# Tuning a nanobody against an addiction module antitoxin

The target was an addiction module antitoxin from Hyphomicrobiales: MVKISELEKYDAADVLETPEDRASYLSAALEDGNPVIIRKALQAVARSIGMKAVAEAAEVSRESLYRSLGEKGNPEFSTVLKVMKAMGIGLAAIPISAEQAPSEAA

The starting nanobody, numbered sequentially along its chain, was: EVQLVESGGGLVQPGRSLTLSCAASGFTFVVAWKGWYRQAPGKQRELVAAIAFRKTKYADSVKGRFTISRDNAKNSIYLQMNSLRPEDTALYYCAALDLLSRDFYWGQGTQVTVSS

Computed backbone of the complex, before any changes:
Amino acid sequence: MVKISELEKYDAADVLETPEDRASYLSAALEDGNPVIIRKALQAVARSIGMKAVAEAAEVSRESLYRSLGEKGNPEFSTVLKVMKAMGIGLAAIPISAEQAPSEAA
Amino acid sequence: EVQLVESGGGLVQPGRSLTLSCAASGFTFVVAWKGWYRQAPGKQRELVAAIAFRKTKYADSVKGRFTISRDNAKNSIYLQMNSLRPEDTALYYCAALDLLSRDFYWGQGTQVTVSS
């Protein structure tokens, strides 16, 4: 009924301009845990940097990168690590503790 | 469960100010386009202001008068409305587009009425 087209046109890649914002976005996807969401987030971050530049830094072809991160992609974990490193993003493990996260700061 | 809860609406005289608030829960606030829409009687909803990360957008009719802001720690957005005019009278909705899931959420709305 109400059109959402104005917001719906915004691509996540268009707002991921700094390394901090990219890392925050990818962290949120990882916390979600759905592999499809994680792959889409990796693709959006890669597009925000530039697929050519990411592919070159990860030492894969552009076509392989598009395929791995595309809708039907299921990249191996080693590919994910290589791509994340090429994007300047590291992995860290944190404990899952819901009790600490829900408290409001204010 | 996703919730968007607006507050701060009311009846004010032309030229005065109001601040709307929207508290969000149930989705990843930081990675969403968040914003305000409004709907006057007999009109379609229109985007008023939106914010995501460092980017903001405003409708032409409110530029210079309205300011959107956010507080990520409180999962909240605000709309500072200055120099209110009778044509700003509308039901104001908080809205969010989750940039990960692409799900779109609406609040219940808060009424703003600008009249003498």

All structures and binding outcomes here are computed predictions, not laboratory measurements.

## Lys34 to Met, Leu100 to Phe and Phe104 to Leu

Changing the binder's Lys34 to Met, Leu100 to Phe and Phe104 to Leu left the ranking about level, so the starting design remained the template, the running best from which each variant was made. Position 34 had no steady target contact in either form. In CDR3, Phe100 kept leucine's packing on the target's Tyr25, Ala29 and Ile37 but lost Ala28, while Leu104 kept the target's Ile4 and lost Leu7. Gains elsewhere, including a salt bridge from binder Lys57 to target Glu6, may have offset the losses.

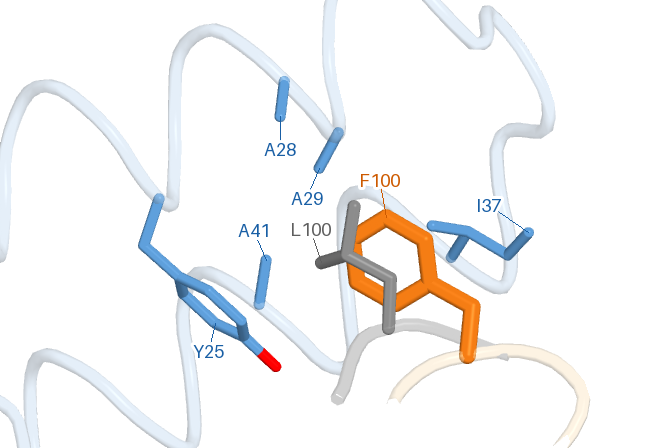
Leu100 to Phe, with the old side chain in gray, the new one in orange and the target's Tyr25, Ala28, Ala29, Ile37 and Ala41 in blue. In every panel, a dashed line is a polar contact in that particular model; the text counts only contacts that most of the models share.

## Val31 to Ile, Trp33 to Phe and Phe104 to Tyr

A variant with Val31 to Ile, Trp33 to Phe and Phe104 to Tyr ranked lower. In the template's CDR1, Val31 rested against the target's Tyr25 and Ala28, and Trp33 against its Leu7, Tyr10 and Val15. Although each substitution was chemically conservative, the variant could not be placed reliably on the target, leaving the cause unclear.

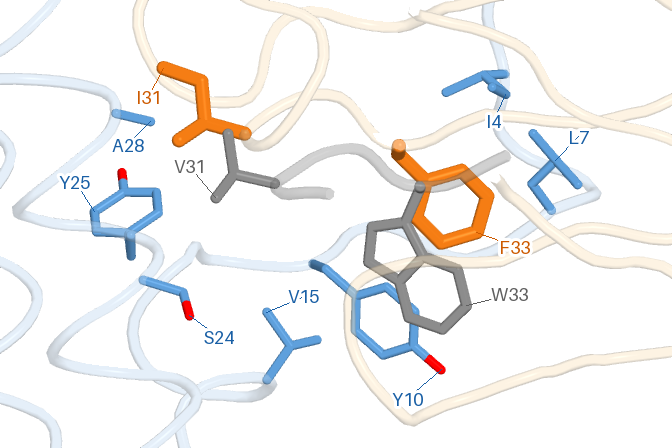
Val31 to Ile and Trp33 to Phe, near target residues including Leu7, Tyr10, Val15, Tyr25 and Ala28.

## Trp33 to Tyr, Ala50 to Tyr and Leu97 to Val

Together, Trp33 to Tyr, Ala50 to Tyr and Leu97 to Val lowered the ranking. All three original side chains met the target's Leu7, though Ala50 only grazed it. Replacing that methyl group with a ring may have crowded the site, but the predicted complex was too uncertain to tell.

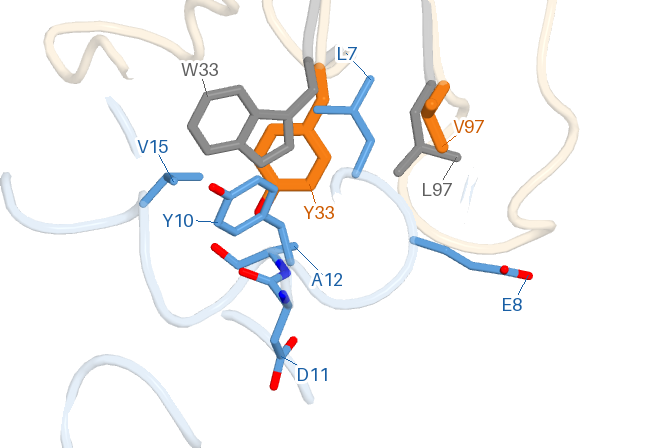
Trp33 to Tyr and Leu97 to Val, laid onto the template's pose beside the target's Leu7, Glu8, Tyr10 and Val15.

## Arg54 to Lys, Leu97 to Tyr and Phe104 to Leu

Arg54 to Lys, combined with Leu97 to Tyr and Phe104 to Leu, ranked below the template. Arg54, in CDR2, had lain against the target's Thr18 and formed a salt bridge with its Asp21. Lysine keeps the charge but lacks the flat guanidinium group that pairs so well with a carboxylate. With no dependable pose, that difference could not be separated from the two changes beside the target's Leu7.

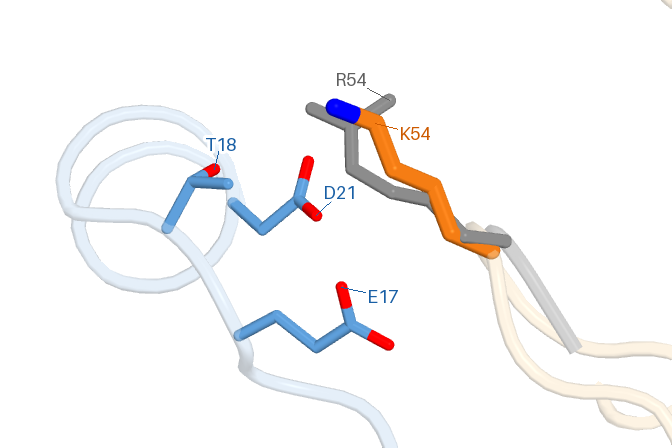
Arg54 to Lys, with the target's Glu17, Thr18 and Asp21.

## Val30 to His

The single substitution Val30 to His ranked higher and became the new template. Valine at this CDR1 position had made no lasting contact, whereas histidine formed a hydrogen bond with the target's Ser24. An imidazole ring can donate or accept such a bond, which valine's hydrocarbon side chain cannot. This probably explained the gain, which came even though framework Trp106 lost touch with the target's Val2.

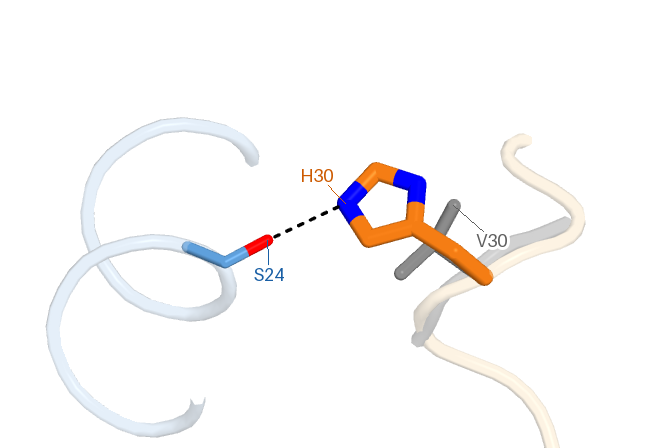
Val30 to His, beside the target's Ser24.

## His30 to Gly and Phe53 to Thr

Pairing His30 to Gly with Phe53 to Thr sent the ranking far lower. Glycine removed the side chain that bonded to the target's Ser24. Threonine replaced a CDR2 ring that had spanned the target's Val15, Leu16, Asp21 and Tyr25, a broad patch for a small polar residue to cover. Either loss could have mattered, and no reliable binding arrangement emerged.

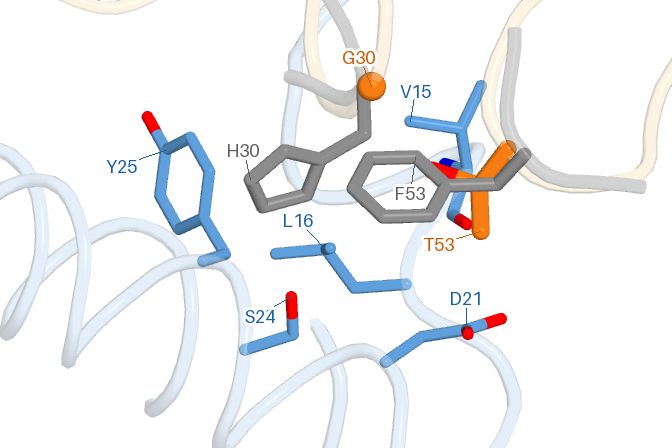
Phe53 to Thr and His30 to Gly, laid onto the template's pose with the target's Val15, Leu16, Asp21, Ser24 and Tyr25.

## Phe53 to Met and Phe104 to His

With Phe53 to Met and Phe104 to His, the design ranked lower. Met53 still reached the target's Val15 and Asp21 but no longer its Leu16 or Tyr25, suggesting that a flexible chain filled this patch less well than a flat ring. His104 gave up the target's Leu7 for packing and a hydrogen bond with Glu8, and may also have contributed.

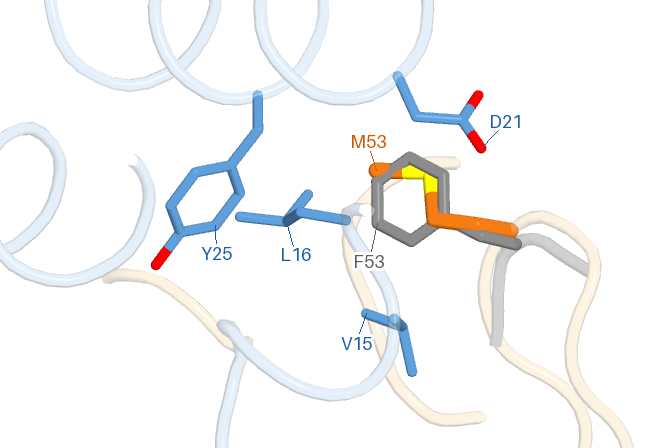
Phe53 to Met, among the target's Val15, Leu16, Asp21 and Tyr25.

## Lys34 to Met and Ser101 to Thr

Lys34 to Met and Ser101 to Thr ranked higher as a pair, and both were carried forward. Met34 had no steady target contact, and Thr101, a methyl group larger than serine, only brushed the target's Ile37. Elsewhere, binder Lys55 gained a hydrogen bond to the backbone of target Asp14, while binder Leu97 came away from target Leu7. These small shifts neither clearly explained the improvement nor showed which substitution produced it.

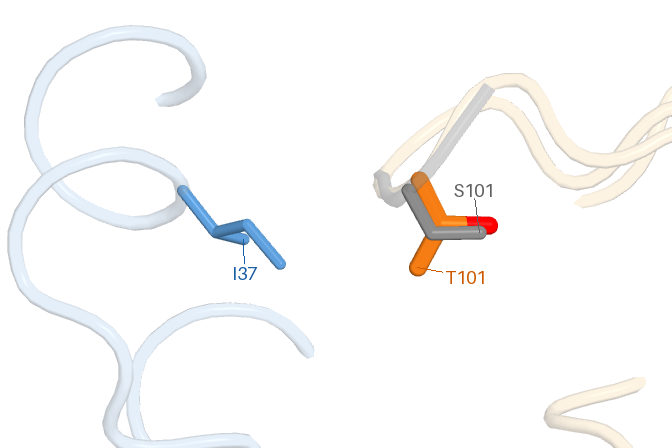
Ser101 to Thr, next to the target's Ile37.

## Thr28 to Val and Leu100 to Phe

Substituting Thr28 to Val and Leu100 to Phe gave a lower-ranking variant. Binder position 28 skimmed the target's Ala28 both before and after. Phe100 met the same target residues as leucine had, namely Tyr25, Ala28, Ala29 and Ile37, and binder Leu97 returned to target Leu7. The contacts offered no clear reason for the decline.

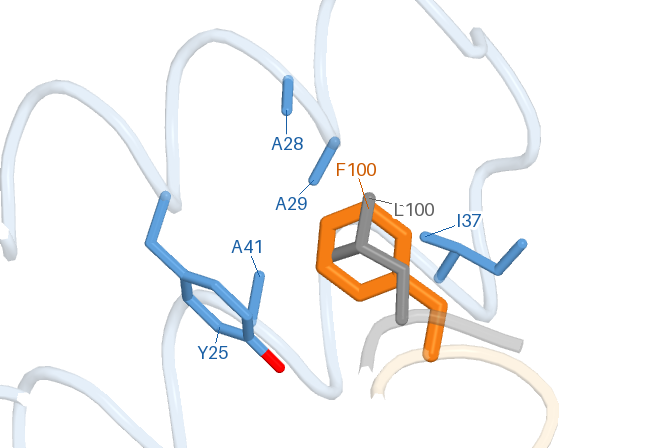
Leu100 to Phe, facing the target's Tyr25, Ala28, Ala29, Ile37 and Ala41.

## Val31 to Leu

On its own, Val31 to Leu ranked lower. Valine had touched both Tyr25 and Ala28 on a target helix, but leucine kept only Ala28. The binder's Phe53 also lost its contact with Tyr25. Leucine is longer and branches farther from the backbone, so it may have disturbed the fit around that tyrosine while remaining hydrophobic.

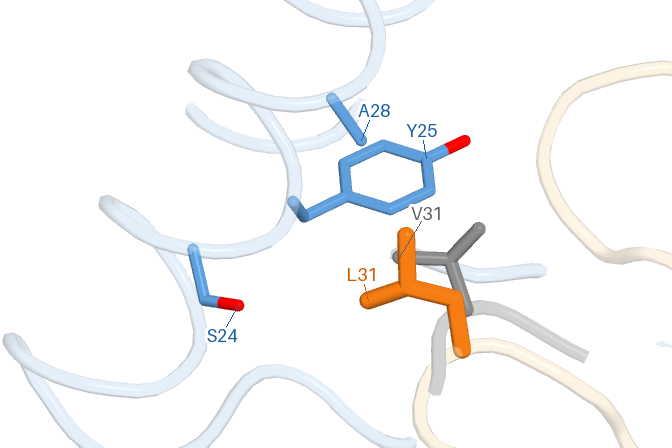
Val31 to Leu, alongside the target's Ser24, Tyr25 and Ala28.

## Phe53 to Leu and Thr101 to Glu

The variant carrying Phe53 to Leu and Thr101 to Glu ranked far below the template. Leucine offered less surface than phenylalanine to the patch around the target's Val15 and Leu16, and glutamate introduced a charge at a position near its nonpolar Ile37. Both were plausible costs, but the modelled pose was too doubtful to confirm either.

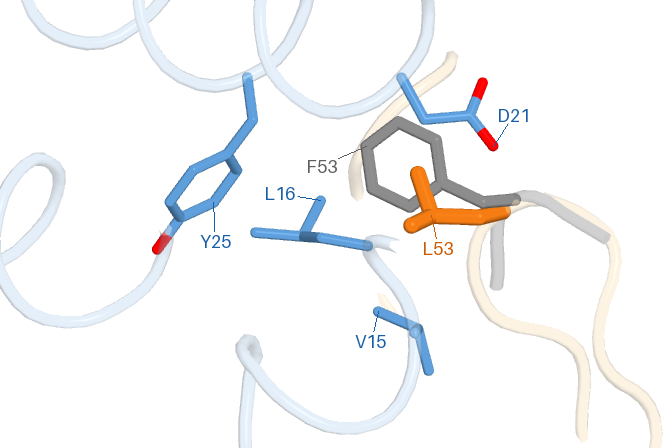
Phe53 to Leu, laid onto the template's pose with the target's Val15, Leu16, Asp21 and Tyr25.

## Lys57 to Arg, Leu99 to Val and Phe104 to Leu

After Lys57 to Arg, Leu99 to Val and Phe104 to Leu, the ranking was lower. Arg57 stayed against the target's Tyr10 and added a salt bridge with its Glu6. Val99 touched the target's Tyr25 but lacked the backbone hydrogen bond that Leu99 had made to it, and binder Arg102 lost its bond to the backbone of target Tyr10. Those bonds may have been worth more than the new salt bridge.

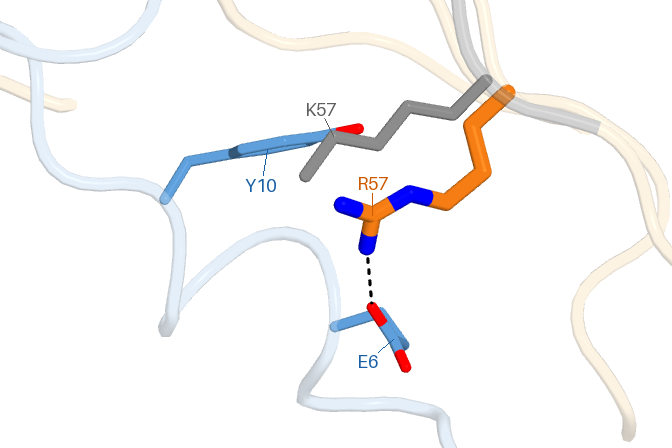
Lys57 to Arg, with the target's Glu6 and Tyr10.

## Leu100 to Tyr

Leu100 to Tyr, made alone, ranked lower. Tyrosine retained leucine's packing partners and added hydrogen bonds to the target's backbone at Tyr25 and Ala29. However, binder Leu99 exchanged its backbone hydrogen bond to target Tyr25 for simple packing, and binder Val31 lost target Ala28. The larger, more polar side chain seemed to make its bonds at its neighbors' expense.

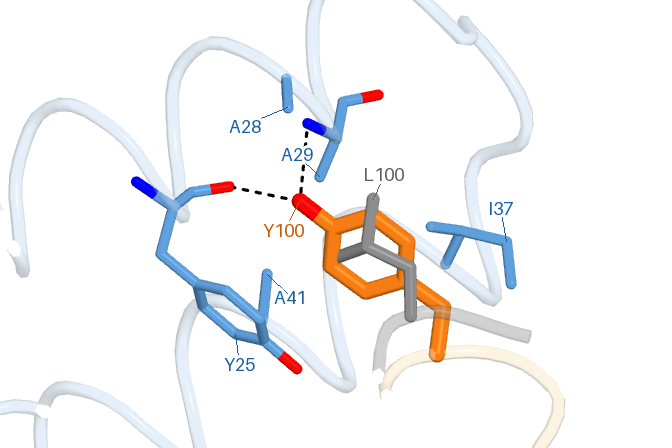
Leu100 to Tyr, against the target's Tyr25, Ala28, Ala29, Ile37 and Ala41.

## Trp33 to Pro and Phe104 to Tyr

Combining Trp33 to Pro with Phe104 to Tyr lowered the rank. Pro33 kept tryptophan's contact with the target's Tyr10, and Tyr104 reached its Leu7 and Glu8, whereas Phe104 had no steady partner in this template. The binder's Leu47, Ala52 and Leu97 also gained contacts, although Val31 lost target Ala28. Proline may have strained the local backbone, but the contacts themselves did not account for the result.

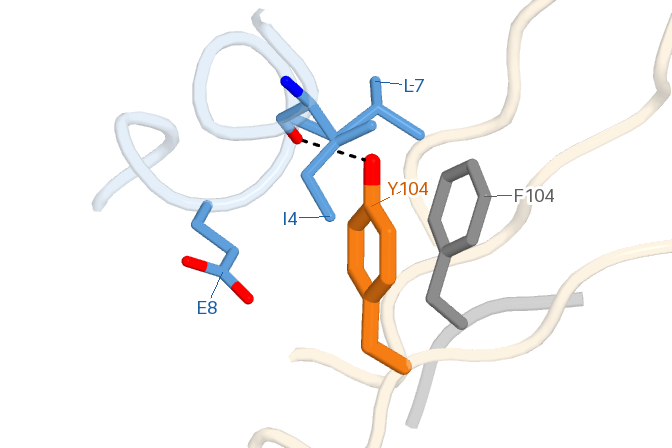
Phe104 to Tyr, near the target's Ile4, Leu7 and Glu8.

## Phe53 to Tyr, Lys57 to Arg and Arg102 to Ser

Phe53 to Tyr, Lys57 to Arg and Arg102 to Ser together ranked far lower. Tyrosine added a hydroxyl to the ring that had sat among the target's Val15, Leu16, Asp21 and Tyr25. Serine was probably too short to reproduce Arg102's hydrogen bonds to the target's backbone at Glu8 and Tyr10. Both explanations remained tentative because the prediction did not settle on a trustworthy complex.

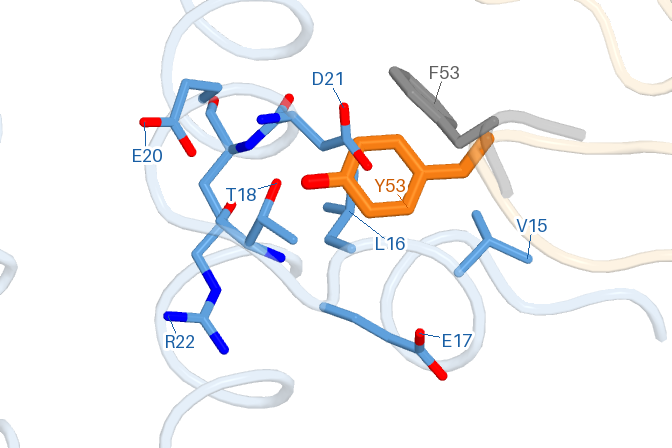
Phe53 to Tyr, laid onto the template's pose near target residues including Val15, Leu16 and Asp21.

## Trp33 to Ala, Arg102 to Lys and Phe104 to Leu

With Trp33 to Ala, Arg102 to Lys and Phe104 to Leu, the variant ranked far higher and took over as the template. Ala33 still touched the target's Tyr10, now joined by the binder's Ala50 and Ala52. Lys102 kept the hydrogen bond to that tyrosine's backbone, though not the one to Glu8. Leu104 settled against the target's Leu7 and Glu8, and framework Tyr37 gained a hydrogen bond to the Leu7 backbone.

Removing the bulky tryptophan may have let the target's Tyr10 nestle among small side chains, outweighing the loss of binder His30's bond to target Ser24 and binder Val31's contact with target Ala28. No variant isolated any of the three substitutions, however, so the credit belonged to the combination.

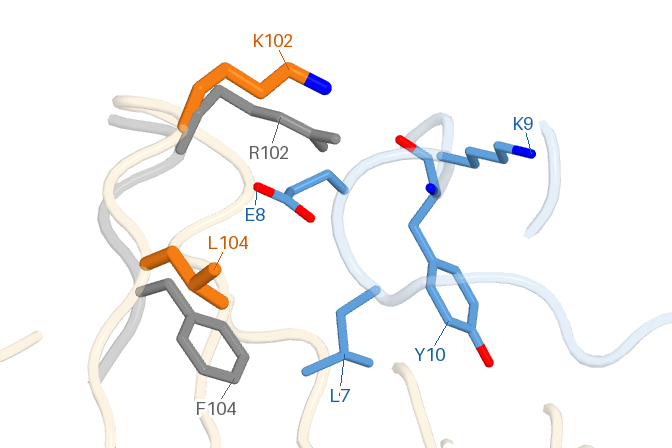
Arg102 to Lys and Phe104 to Leu, with the target's Leu7, Glu8, Lys9 and Tyr10.

## Leu104 to Trp

Changing only Leu104 to Trp produced a lower rank. Tryptophan preserved the packing on the target's Leu7 and Glu8 and added a hydrogen bond to Glu8. Despite further gains elsewhere, the binder's Tyr37 and Lys102 lost their bonds to the target's backbone, and Leu99 lost its packing on target Tyr25. The large indole probably shifted an arrangement that had accommodated leucine well.

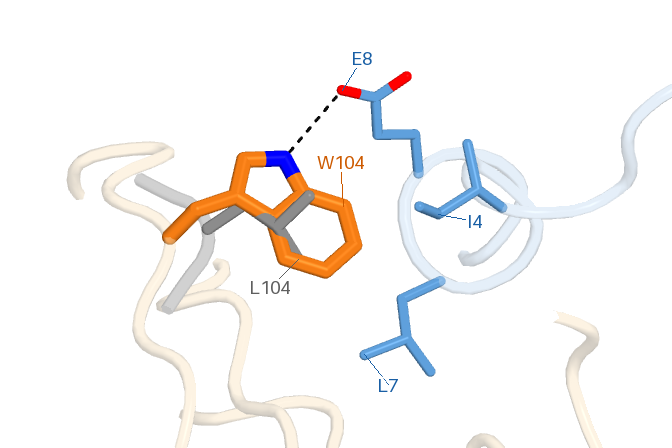
Leu104 to Trp, beside the target's Ile4, Leu7 and Glu8.

## Lys55 to Asn

Lys55 to Asn left the ranking essentially unchanged, and the template kept lysine. Asparagine still touched the target's Val15 but lost the packing and salt bridge with its Glu17, while binder Phe53 slipped off Val15. That charge pair apparently contributed little, as often happens when water competes for both partners.

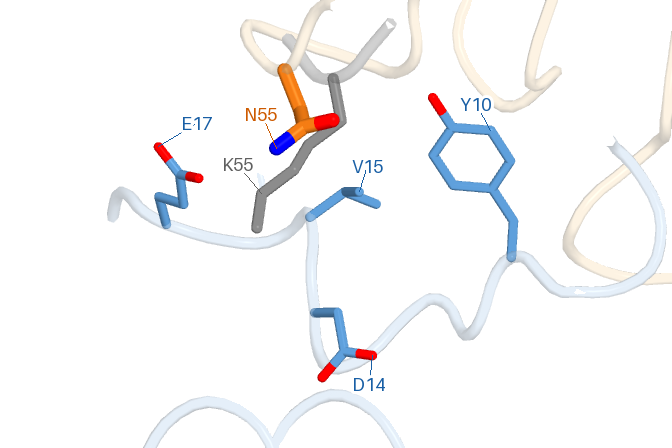
Lys55 to Asn, with the target's Tyr10, Asp14, Val15 and Glu17.

## Val31 to Gly and Ala95 to Arg

Val31 to Gly, made with Ala95 to Arg, ranked far lower. Lacking a side chain, Gly31 only grazed the target's Tyr25 and Ala28. At the base of CDR3, where alanine had scarcely reached the target's Leu7, Arg95 packed against it, bonded to the backbone of target Ile4 and formed a salt bridge with target Glu8. Looser packing at Tyr25, or the cost of fitting a large charged residue beside Leu7, may have overwhelmed these gains.

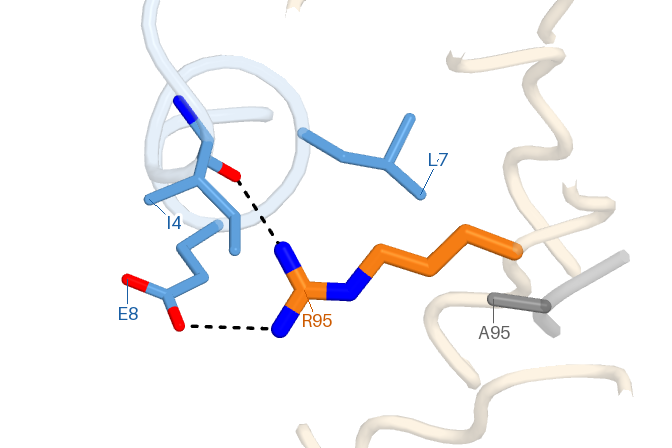
Ala95 to Arg, near the target's Ile4, Leu7 and Glu8.

## The resulting design

The best design overall carried Val30 to His, Trp33 to Ala, Lys34 to Met, Ser101 to Thr, Arg102 to Lys and Phe104 to Leu. It ranked far higher than the start, and its interface was predicted with confidence.

Its sequence was: EVQLVESGGGLVQPGRSLTLSCAASGFTFHVAAMGWYRQAPGKQRELVAAIAFRKTKYADSVKGRFTISRDNAKNSIYLQMNSLRPEDTALYYCAALDLLTKDLYWGQGTQVTVSS

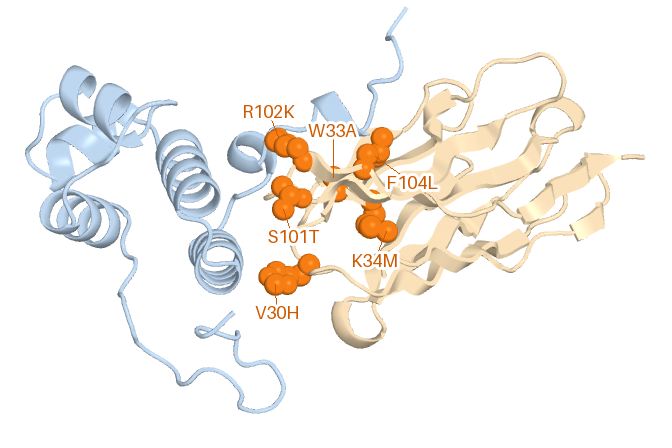
The whole final complex, with the target in pale blue, the binder in pale orange and the side chains that differ from the start as orange spheres.

## What this target wants from a binder

Around the target's Tyr25, the predictions favored closely fitted hydrophobic side chains: valine at binder position 31, phenylalanine at 53 and leucine at 100, with Leu99 supplying a backbone hydrogen bond. Leucine at 31 and tyrosine at 100 each ranked lower on their own. Every variant that replaced Phe53 also fell, though each carried other substitutions.

Around the target's Leu7, Glu8 and Tyr10, the favored combination was small residues supported by moderately sized ones. Alanines at binder positions 33, 50 and 52 accommodated Tyr10, leucines at 97 and 104 covered Leu7 and Glu8, and the binder's Tyr37 and Lys102 hydrogen-bonded to the target's backbone. Of the salt bridges, binder Arg54 to target Asp21 was present in both the starting and best designs, while binder Lys55 to target Glu17 appeared dispensable.

The predictions argued against tryptophan at 104, against the pairing of Gly31 with Arg95, and more generally against adding bulk or charge just to gain a polar contact. Such gains repeatedly came with a lower rank when the packing around the target's Tyr25 or the hydrogen bonds to its backbone were disturbed.